# Redesigning an antibody Fv against a PRC-barrel domain protein

The target was a PRC-barrel domain containing protein from unclassified Alphaproteobacteria.

Target sequence: MPSAKLRAATILHAFERAEAELVGKAVVLTDGKAGTVESVSLDELHGLRISIAGHDGKWPVSTIKLVQK

Starting antibody Fv: VH: EVQLQQSGAELVRPGALVKLSCKASGFDITNFLIHWVKQRPEQGLEWIGRINAKNGDTIYDPKFQGKASITADTSSNTAYLQLSSLTSEDTAVYYCARSLLGLFPAIFNYWGQGTSVTVSS VL: DIQMTQSPASLSVSVGETVTITCRASENIDDDLAWYQQKQGKSPQLLVYAADYLRDGVPSRFSGSGSGTQYSLKINSLQSEDFGNYYCQHAGSSPPLTFGGGTKLEIK

Backbone model:
Amino acid sequence: MPSAKLRAATILHAFERAEAELVGKAVVLTDGKAGTVESVSLDELHGLRISIAGHDGKWPVSTIKLVQK
Amino acid sequence: EVQLQQSGAELVRPGALVKLSCKASGFDITNFLIHWVKQRPEQGLEWIGRINAKNGDTIYDPKFQGKASITADTSSNTAYLQLSSLTSEDTAVYYCARSLLGLFPAIFNYWGQGTSVTVSS
Amino acid sequence: DIQMTQSPASLSVSVGETVTITCRASENIDDDLAWYQQKQGKSPQLLVYAADYLRDGVPSRFSGSGSGTQYSLKINSLQSEDFGNYYCQHAGSSPPLTFGGGTKLEIK
């Protein structure tokens, strides 16, 4: 099992990367919702989540696709 | 982008009360802990306390019990620090900072720019 | 309360030198230690967390080390932009979250 220190470091790194890459970006979810990422959060039970401006709810980071031009 | 935007400098009299604000953008404060930190030149950084904005729960360093009151307004995405019964010992710069919610280590990866409070007779 | 004893309180060094700042915790803090840099007139900025994990974007000349009650921040090949104040912090999951007394790093 990875050490508690390695897990904590891995989690913070993933969170900061996701926040830097996603906040303010246009994305499309697998359920067809689209919009601008409003925030990234880390939920103790559900892991990395995003919110999208104008839509209720939070989605796993794994369910998004960036809108590329 | 993630930002913590603090209210402007305060010049106040002893015995007065001041309320400082810390407005978050780029994240929802209900998903994080918001901390307040005091800095006087002679004493460095002192942790005051923090709020869980989701449920309103606060924890304070015992030194600040009765001096500091931390609140949050989720509709404006803003945390507040109220300081009461001001004395010259309260003259300092006050920072807000963010850490992850839950059982994660309280690592302050974003800080506000600081608010200078000057208590003068 | 966990006390964090930081040394030295100040240090005057030349560009290109290597410096080490130390922090001692009054009890085992199990690597729950962060290092912050504060330049004059600015807010603190996170450099190192979990004792030895360098935050993305921090130059590799910075490194953290230690365990238990003894921790260090090392700056190799000091640059002029590195002057300022440095603080360690007990950055665990449970308050109070105590800071060290700070180290003022002055460039000769």

All structures and effects on binding described here were computed, not measured in experiments. Numbering runs sequentially along each chain rather than following an antibody convention.

The starting design lay along a helical stretch of the target. Heavy-chain CDR-H3 covered target A8, I11, L12 and F15, with R98 pairing with target E19 and N109 hydrogen-bonding to target E16. Light-chain Y49 rested on target A9 and L12, light-chain D31 and D52 paired with target K5, and light-chain R55 with target E16. CDR-H1 reached target S41, on a strand, and K58, in a loop.

## Trial 1

Heavy-chain L100S replaced a CDR-H3 leucine lying against target F15 and L42, while light-chain D56E lengthened a CDR-L2 residue that grazed target H13 and R17. The pair was predicted to bind more weakly and was dropped. No reliable binding pose emerged. Losing leucine's hydrophobic bulk was a plausible cause, but the replacements were not separated.

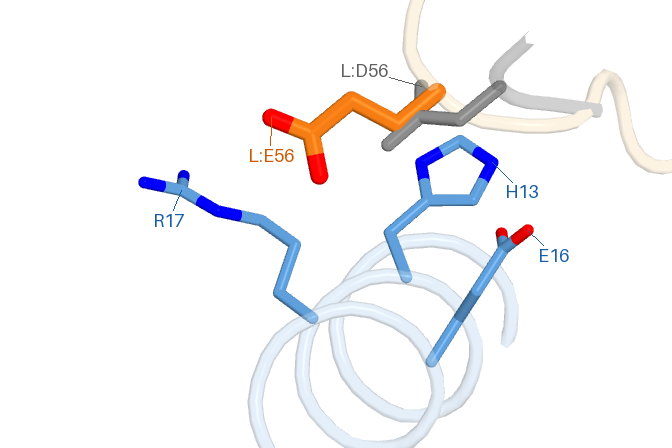
Light-chain D56E near target H13, E16 and R17, with the old side chain gray, the new one orange and target residues blue. Dashes in these pictures mark polar contacts in a single prediction; the text goes by what most predictions agree on, which may be fewer bonds.

## Trial 2

Heavy-chain L101R altered a CDR-H3 residue that brushed target E44, and light-chain D31Y removed a CDR-L1 salt bridge to target K5. Predicted binding was essentially unchanged, so neither was kept. The arginine still only skimmed E44, while the tyrosine settled against target M1 and P2, perhaps offsetting the lost charge pair.

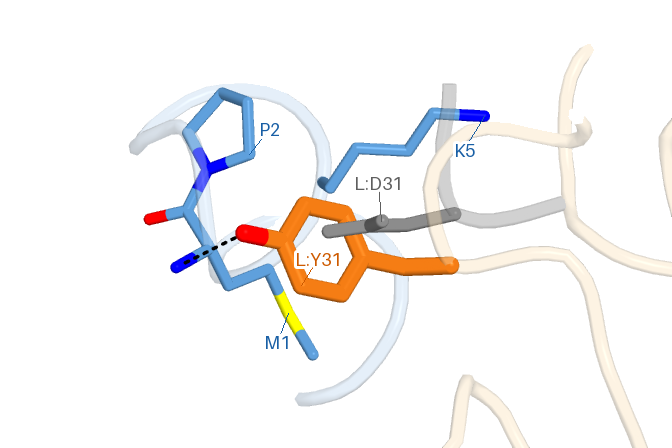
Light-chain D31Y with target M1, P2 and K5.

## Trial 3

Light-chain Y49F removed the hydroxyl from the framework tyrosine covering target A9 and L12. The variant was predicted to bind about as tightly as the starting design, which remained the running best. Phenylalanine preserved both contacts and added target H13, suggesting that the hydroxyl was dispensable.

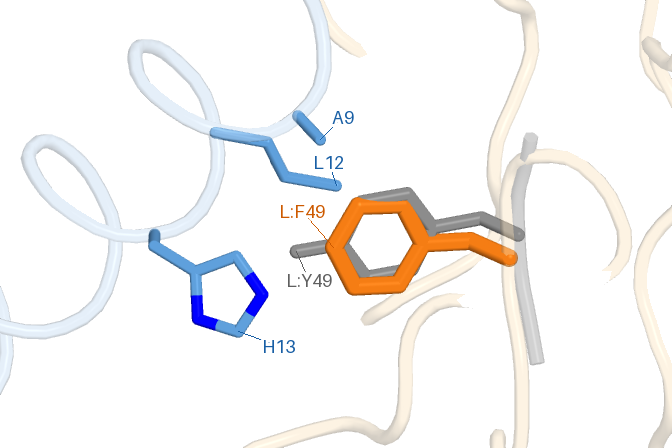
Light-chain Y49F with target A9, L12 and H13.

## Trial 4

Heavy-chain N31D charged a CDR-H1 residue that touched target S41 and hydrogen-bonded to target K58. Heavy-chain G102S changed a CDR-H3 glycine at the edge of target E44. This design was predicted to bind more tightly and became the running best. Aspartate retained S41 and formed a salt bridge with K58, whereas the serine made no persistent contact. The charge pair was the likelier explanation, though neither replacement was tested alone.

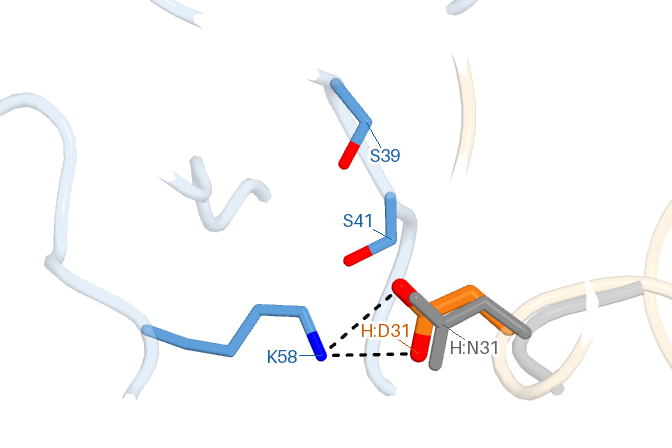
Heavy-chain N31D with target S39, S41 and K58.

## Trial 5

Heavy-chain L100F enlarged the residue now resting on target L12 and F15, and light-chain Y49F was repeated over target A9 and L12. Predicted binding stayed level, and both were set aside. Each phenylalanine kept its predecessor's contacts, and target H13 gained light-chain F49 and a backbone hydrogen bond involving light-chain L54. Heavy-chain position 100 apparently accepted either large hydrophobic residue.

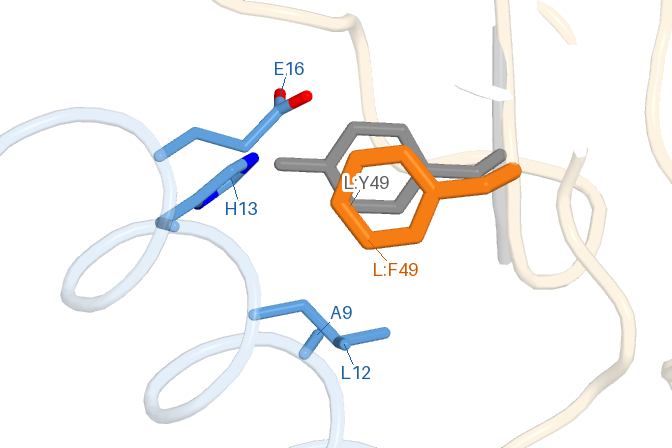
Light-chain Y49F with target A9, L12, H13 and E16.

## Trial 6

Heavy-chain L101I reshaped a side chain that now just reached target L42. It made no appreciable difference to predicted binding and was not retained. Isoleucine had no stable contact, and neighboring CDR-H3 contacts shifted. As with arginine earlier, the position seemed too peripheral to matter much.

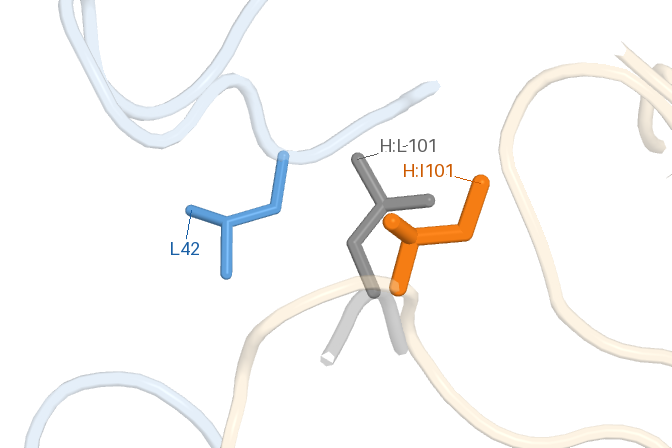
Heavy-chain L101I beside target L42.

## Trial 7

Heavy-chain G26Y added a ring in CDR-H1, where glycine skirted target E19, V23, E38 and S39. Light-chain A50M extended a CDR-L2 alanine lightly touching target K5 and A9. Together they were predicted to bind more tightly, and both entered the running best.

The tyrosine packed against V23. Methionine spread over target K5, A8 and A9 and made a backbone hydrogen bond with K5, while light-chain D56 gained a hydrogen bond to target H13. Both larger side chains plausibly covered underused surface, although this trial could not divide the credit.

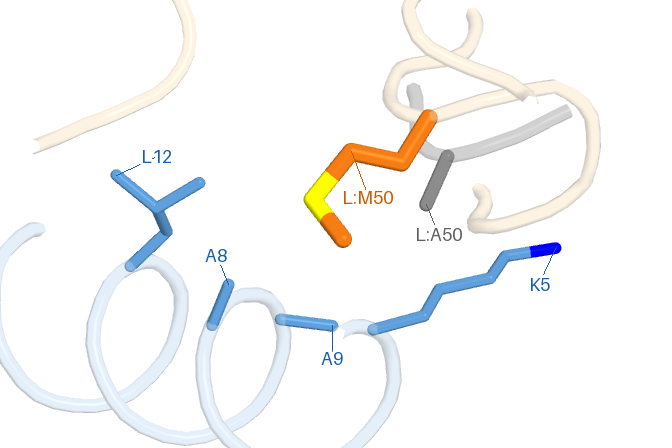
Light-chain A50M with target K5, A8, A9 and L12.

## Trial 8

Heavy-chain Y26G and D31N reversed two adopted replacements, removing the ring on target V23 and the charge facing target K58. The resulting Fv was predicted to bind more weakly and was discarded. Glycine only grazed the target, the salt bridge reverted to a hydrogen bond, and CDR-H3 lost contacts with target I11 and F15. Either reversal could have been responsible.

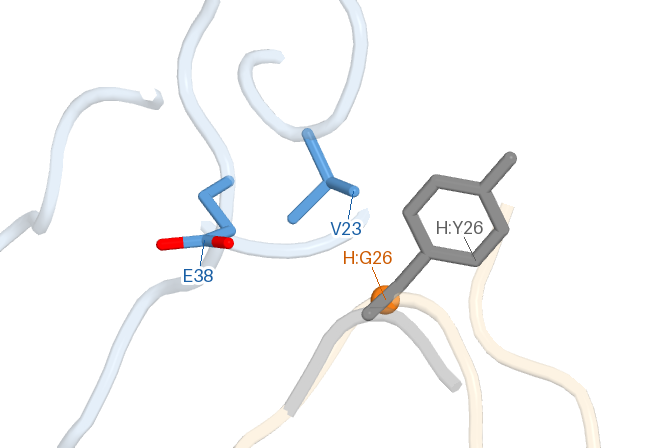
Heavy-chain Y26G with target V23 and E38.

## Trial 9

Heavy-chain F27H changed a CDR-H1 residue marginally touching target E19 and S39, and heavy-chain N109P removed the CDR-H3 hydrogen bond to target E16. The combination was predicted to bind far more weakly, leaving the running best in place. No trustworthy pose was available to explain this. Proline could not donate that hydrogen bond and may have distorted the loop, but histidine might also have unsettled CDR-H1.

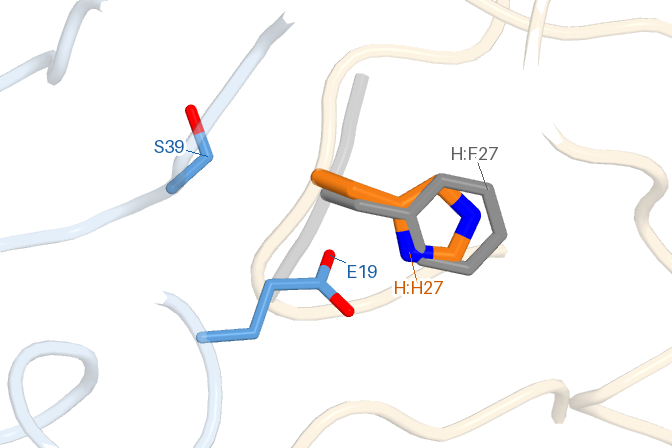
Heavy-chain F27H near target E19 and S39.

## Trial 10

Light-chain Y49E substituted an acid for the ring over target A9 and L12. Alone, it was predicted to bind more weakly and was rejected. Glutamate left both residues and hydrogen-bonded to target H13, and light-chain D31 lost its salt bridge to target K5. New polar contacts elsewhere apparently could not compensate for uncovering the hydrophobic patch.

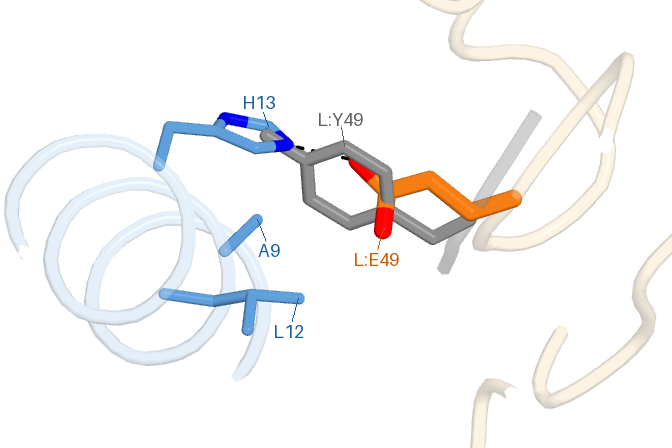
Light-chain Y49E with target A9, L12 and H13.

## Trial 11

Heavy-chain Y110I replaced a CDR-H3 tyrosine in glancing contact with target E16 and E19. The variant was predicted to bind more tightly and was carried forward. Isoleucine had no lasting target contact, but heavy-chain V2 now reached target V23. The benefit may have been indirect, since the new residue's contacts did not explain it.

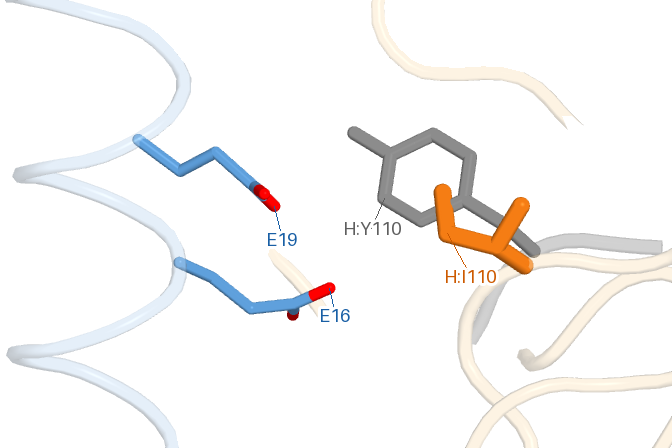
Heavy-chain Y110I near target E16 and E19.

## Trial 12

Heavy-chain D31E lengthened the acid at target S41 and K58, while light-chain Y49S shrank the side chain over target A9 and L12. Much weaker binding was predicted, and neither was adopted. Glutamate touched K58 without a salt bridge and approached the similarly charged target D43. Serine scarcely reached L12. Charge repulsion and lost packing could both have contributed.

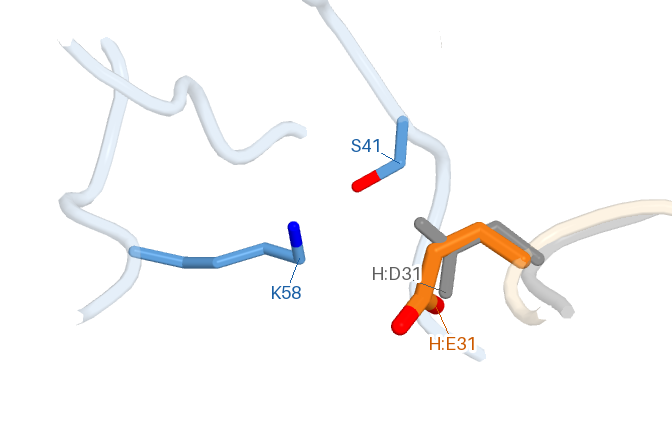
Heavy-chain D31E with target S41 and K58.

## Trial 13

Heavy-chain R98L replaced the arginine that lay on target F15 and paired with target E19. Heavy-chain N109I replaced the hydrogen-bond partner of target E16. This pair was predicted to bind far more weakly and was abandoned. No dependable pose resulted. Hydrophobic side chains probably suited the two acidic target residues poorly, although their individual costs remained unknown.

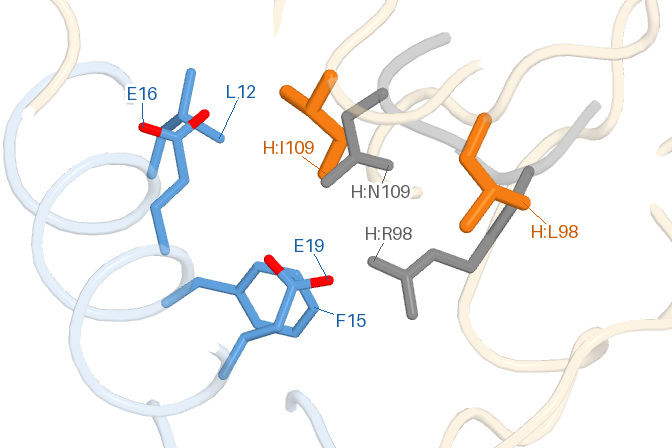
Heavy-chain R98L and N109I with target L12, F15, E16 and E19.

## Trial 14

Heavy-chain P105S exchanged a CDR-H3 proline resting on target A8 for a more flexible residue. The new design was predicted to bind more tightly and became the running best. Serine made no steady contact. Instead, heavy-chain L103 moved from target E44 onto A8 and I11, while heavy-chain F104 left target I11 and L42. Removing proline's constraint may have let the loop seat its leucine on a better-matched, nonpolar surface.

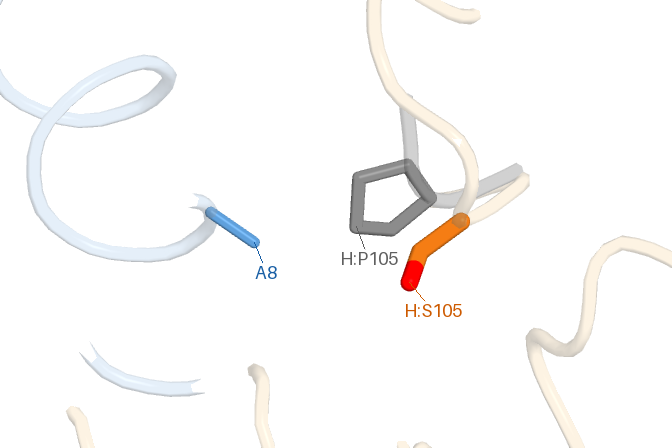
Heavy-chain P105S near target A8.

## Trial 15

Heavy-chain L33Y in CDR-H1 and A53P in CDR-H2 altered residues with no consistent target contact. The Fv was predicted to bind about as well as before, and neither was kept. Both new residues also stayed clear of the target, which probably explained the indifference.

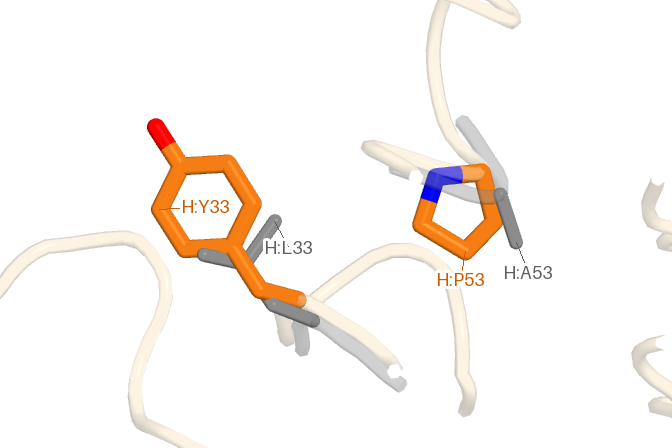
Heavy-chain L33Y and A53P, with no target residue close enough to be drawn.

## Trial 16

Heavy-chain D31E, at target S41 and K58, was combined with light-chain Y49L, over target A9 and L12. The variant was predicted to bind more weakly, so the running best stood. This time glutamate kept the salt bridge, and leucine kept both contacts. However, heavy-chain I107 lost L12 and light-chain M50 lost A9. An aromatic ring may have supported those neighbors better, but the glutamate could not be excluded as a cause.

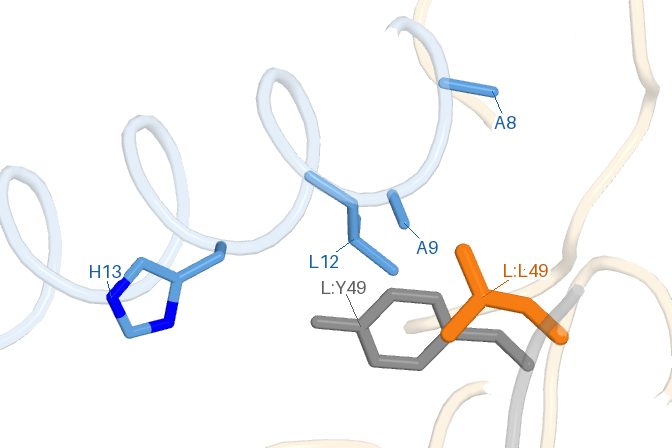
Light-chain Y49L with target A8, A9, L12 and H13.

## Trial 17

Heavy-chain Y26G, now by itself, removed the ring from target V23. The reversal was predicted to bind more weakly, and tyrosine stayed. Glycine again merely brushed the target. This isolated a contribution from the tyrosine, most likely its hydrophobic packing on V23.

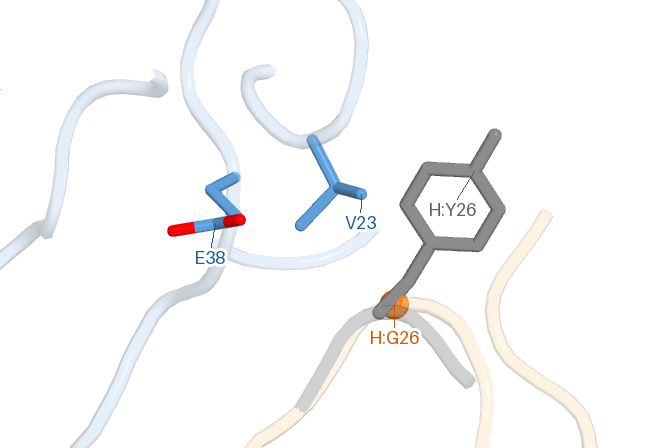
Heavy-chain Y26G with target V23 and E38.

## Trial 18

Light-chain Y53E placed an acid where a CDR-L2 tyrosine lay against target K5 and A9. Weaker binding was predicted, and the replacement was dropped. Glutamate kept A9 but formed no salt bridge with K5, and light-chain M50 lost target A8 and A9. The ring probably helped organize this local packing.

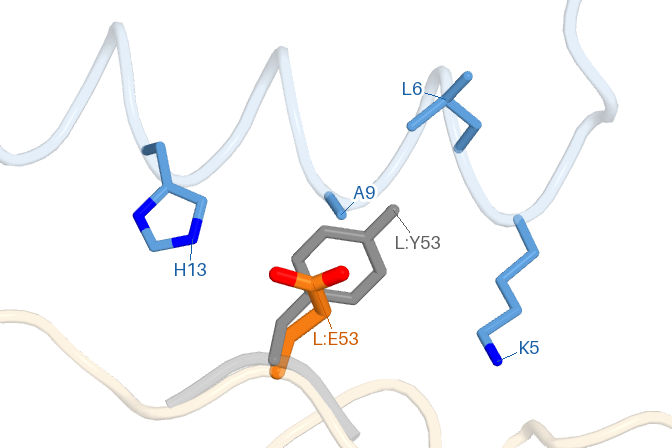
Light-chain Y53E with target K5, L6, A9 and H13.

## The final design

The overall best came from trial 14 and carried heavy-chain G26Y, N31D, G102S, P105S and Y110I, plus light-chain A50M. It was predicted to bind far more tightly than the starting design, with moderate confidence in the modelled interface.

Final sequence: VH: EVQLQQSGAELVRPGALVKLSCKASYFDITDFLIHWVKQRPEQGLEWIGRINAKNGDTIYDPKFQGKASITADTSSNTAYLQLSSLTSEDTAVYYCARSLLSLFSAIFNIWGQGTSVTVSS VL: DIQMTQSPASLSVSVGETVTITCRASENIDDDLAWYQQKQGKSPQLLVYMADYLRDGVPSRFSGSGSGTQYSLKINSLQSEDFGNYYCQHAGSSPPLTFGGGTKLEIK

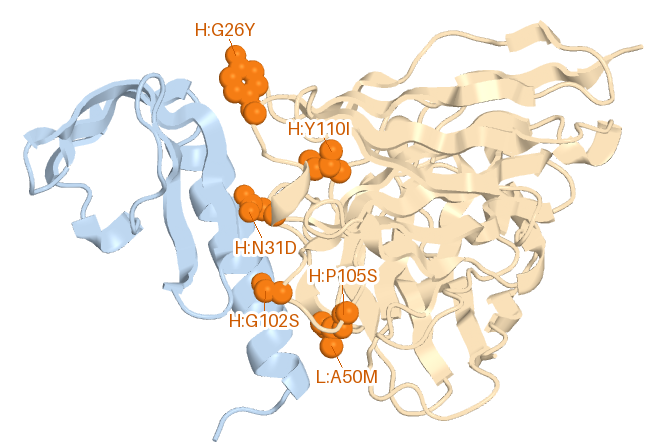
The final complex, with the target pale blue, the binder pale orange and side chains differing from the start as orange spheres.

## What the target wanted from a binder

The predictions favored hydrophobic cover over target A8, A9, I11, L12 and F15. Heavy-chain F32, L100, L103 and I107 and light-chain Y49, M50 and Y53 supplied it. Light-chain position 49 did best with an aromatic ring, light-chain position 53 preferred tyrosine to glutamate, and heavy-chain position 26 benefited from tyrosine against target V23.

Around that patch, the favored designs offered complementary polar partners: heavy-chain R98 for target E19, heavy-chain N109 and light-chain R55 for target E16, light-chain D31 and D52 for target K5, and heavy-chain D31 for target K58. None of these was varied alone. Away from direct contact, the predictions favored serine over proline at heavy-chain position 105 and isoleucine over tyrosine at 110.

They argued against acids in place of the light-chain tyrosines at 49 and 53. On evidence from paired replacements only, they also discouraged serine at heavy-chain 100 or light-chain 49, glutamate at heavy-chain 31, and nonpolar residues at heavy-chain 98 and 109.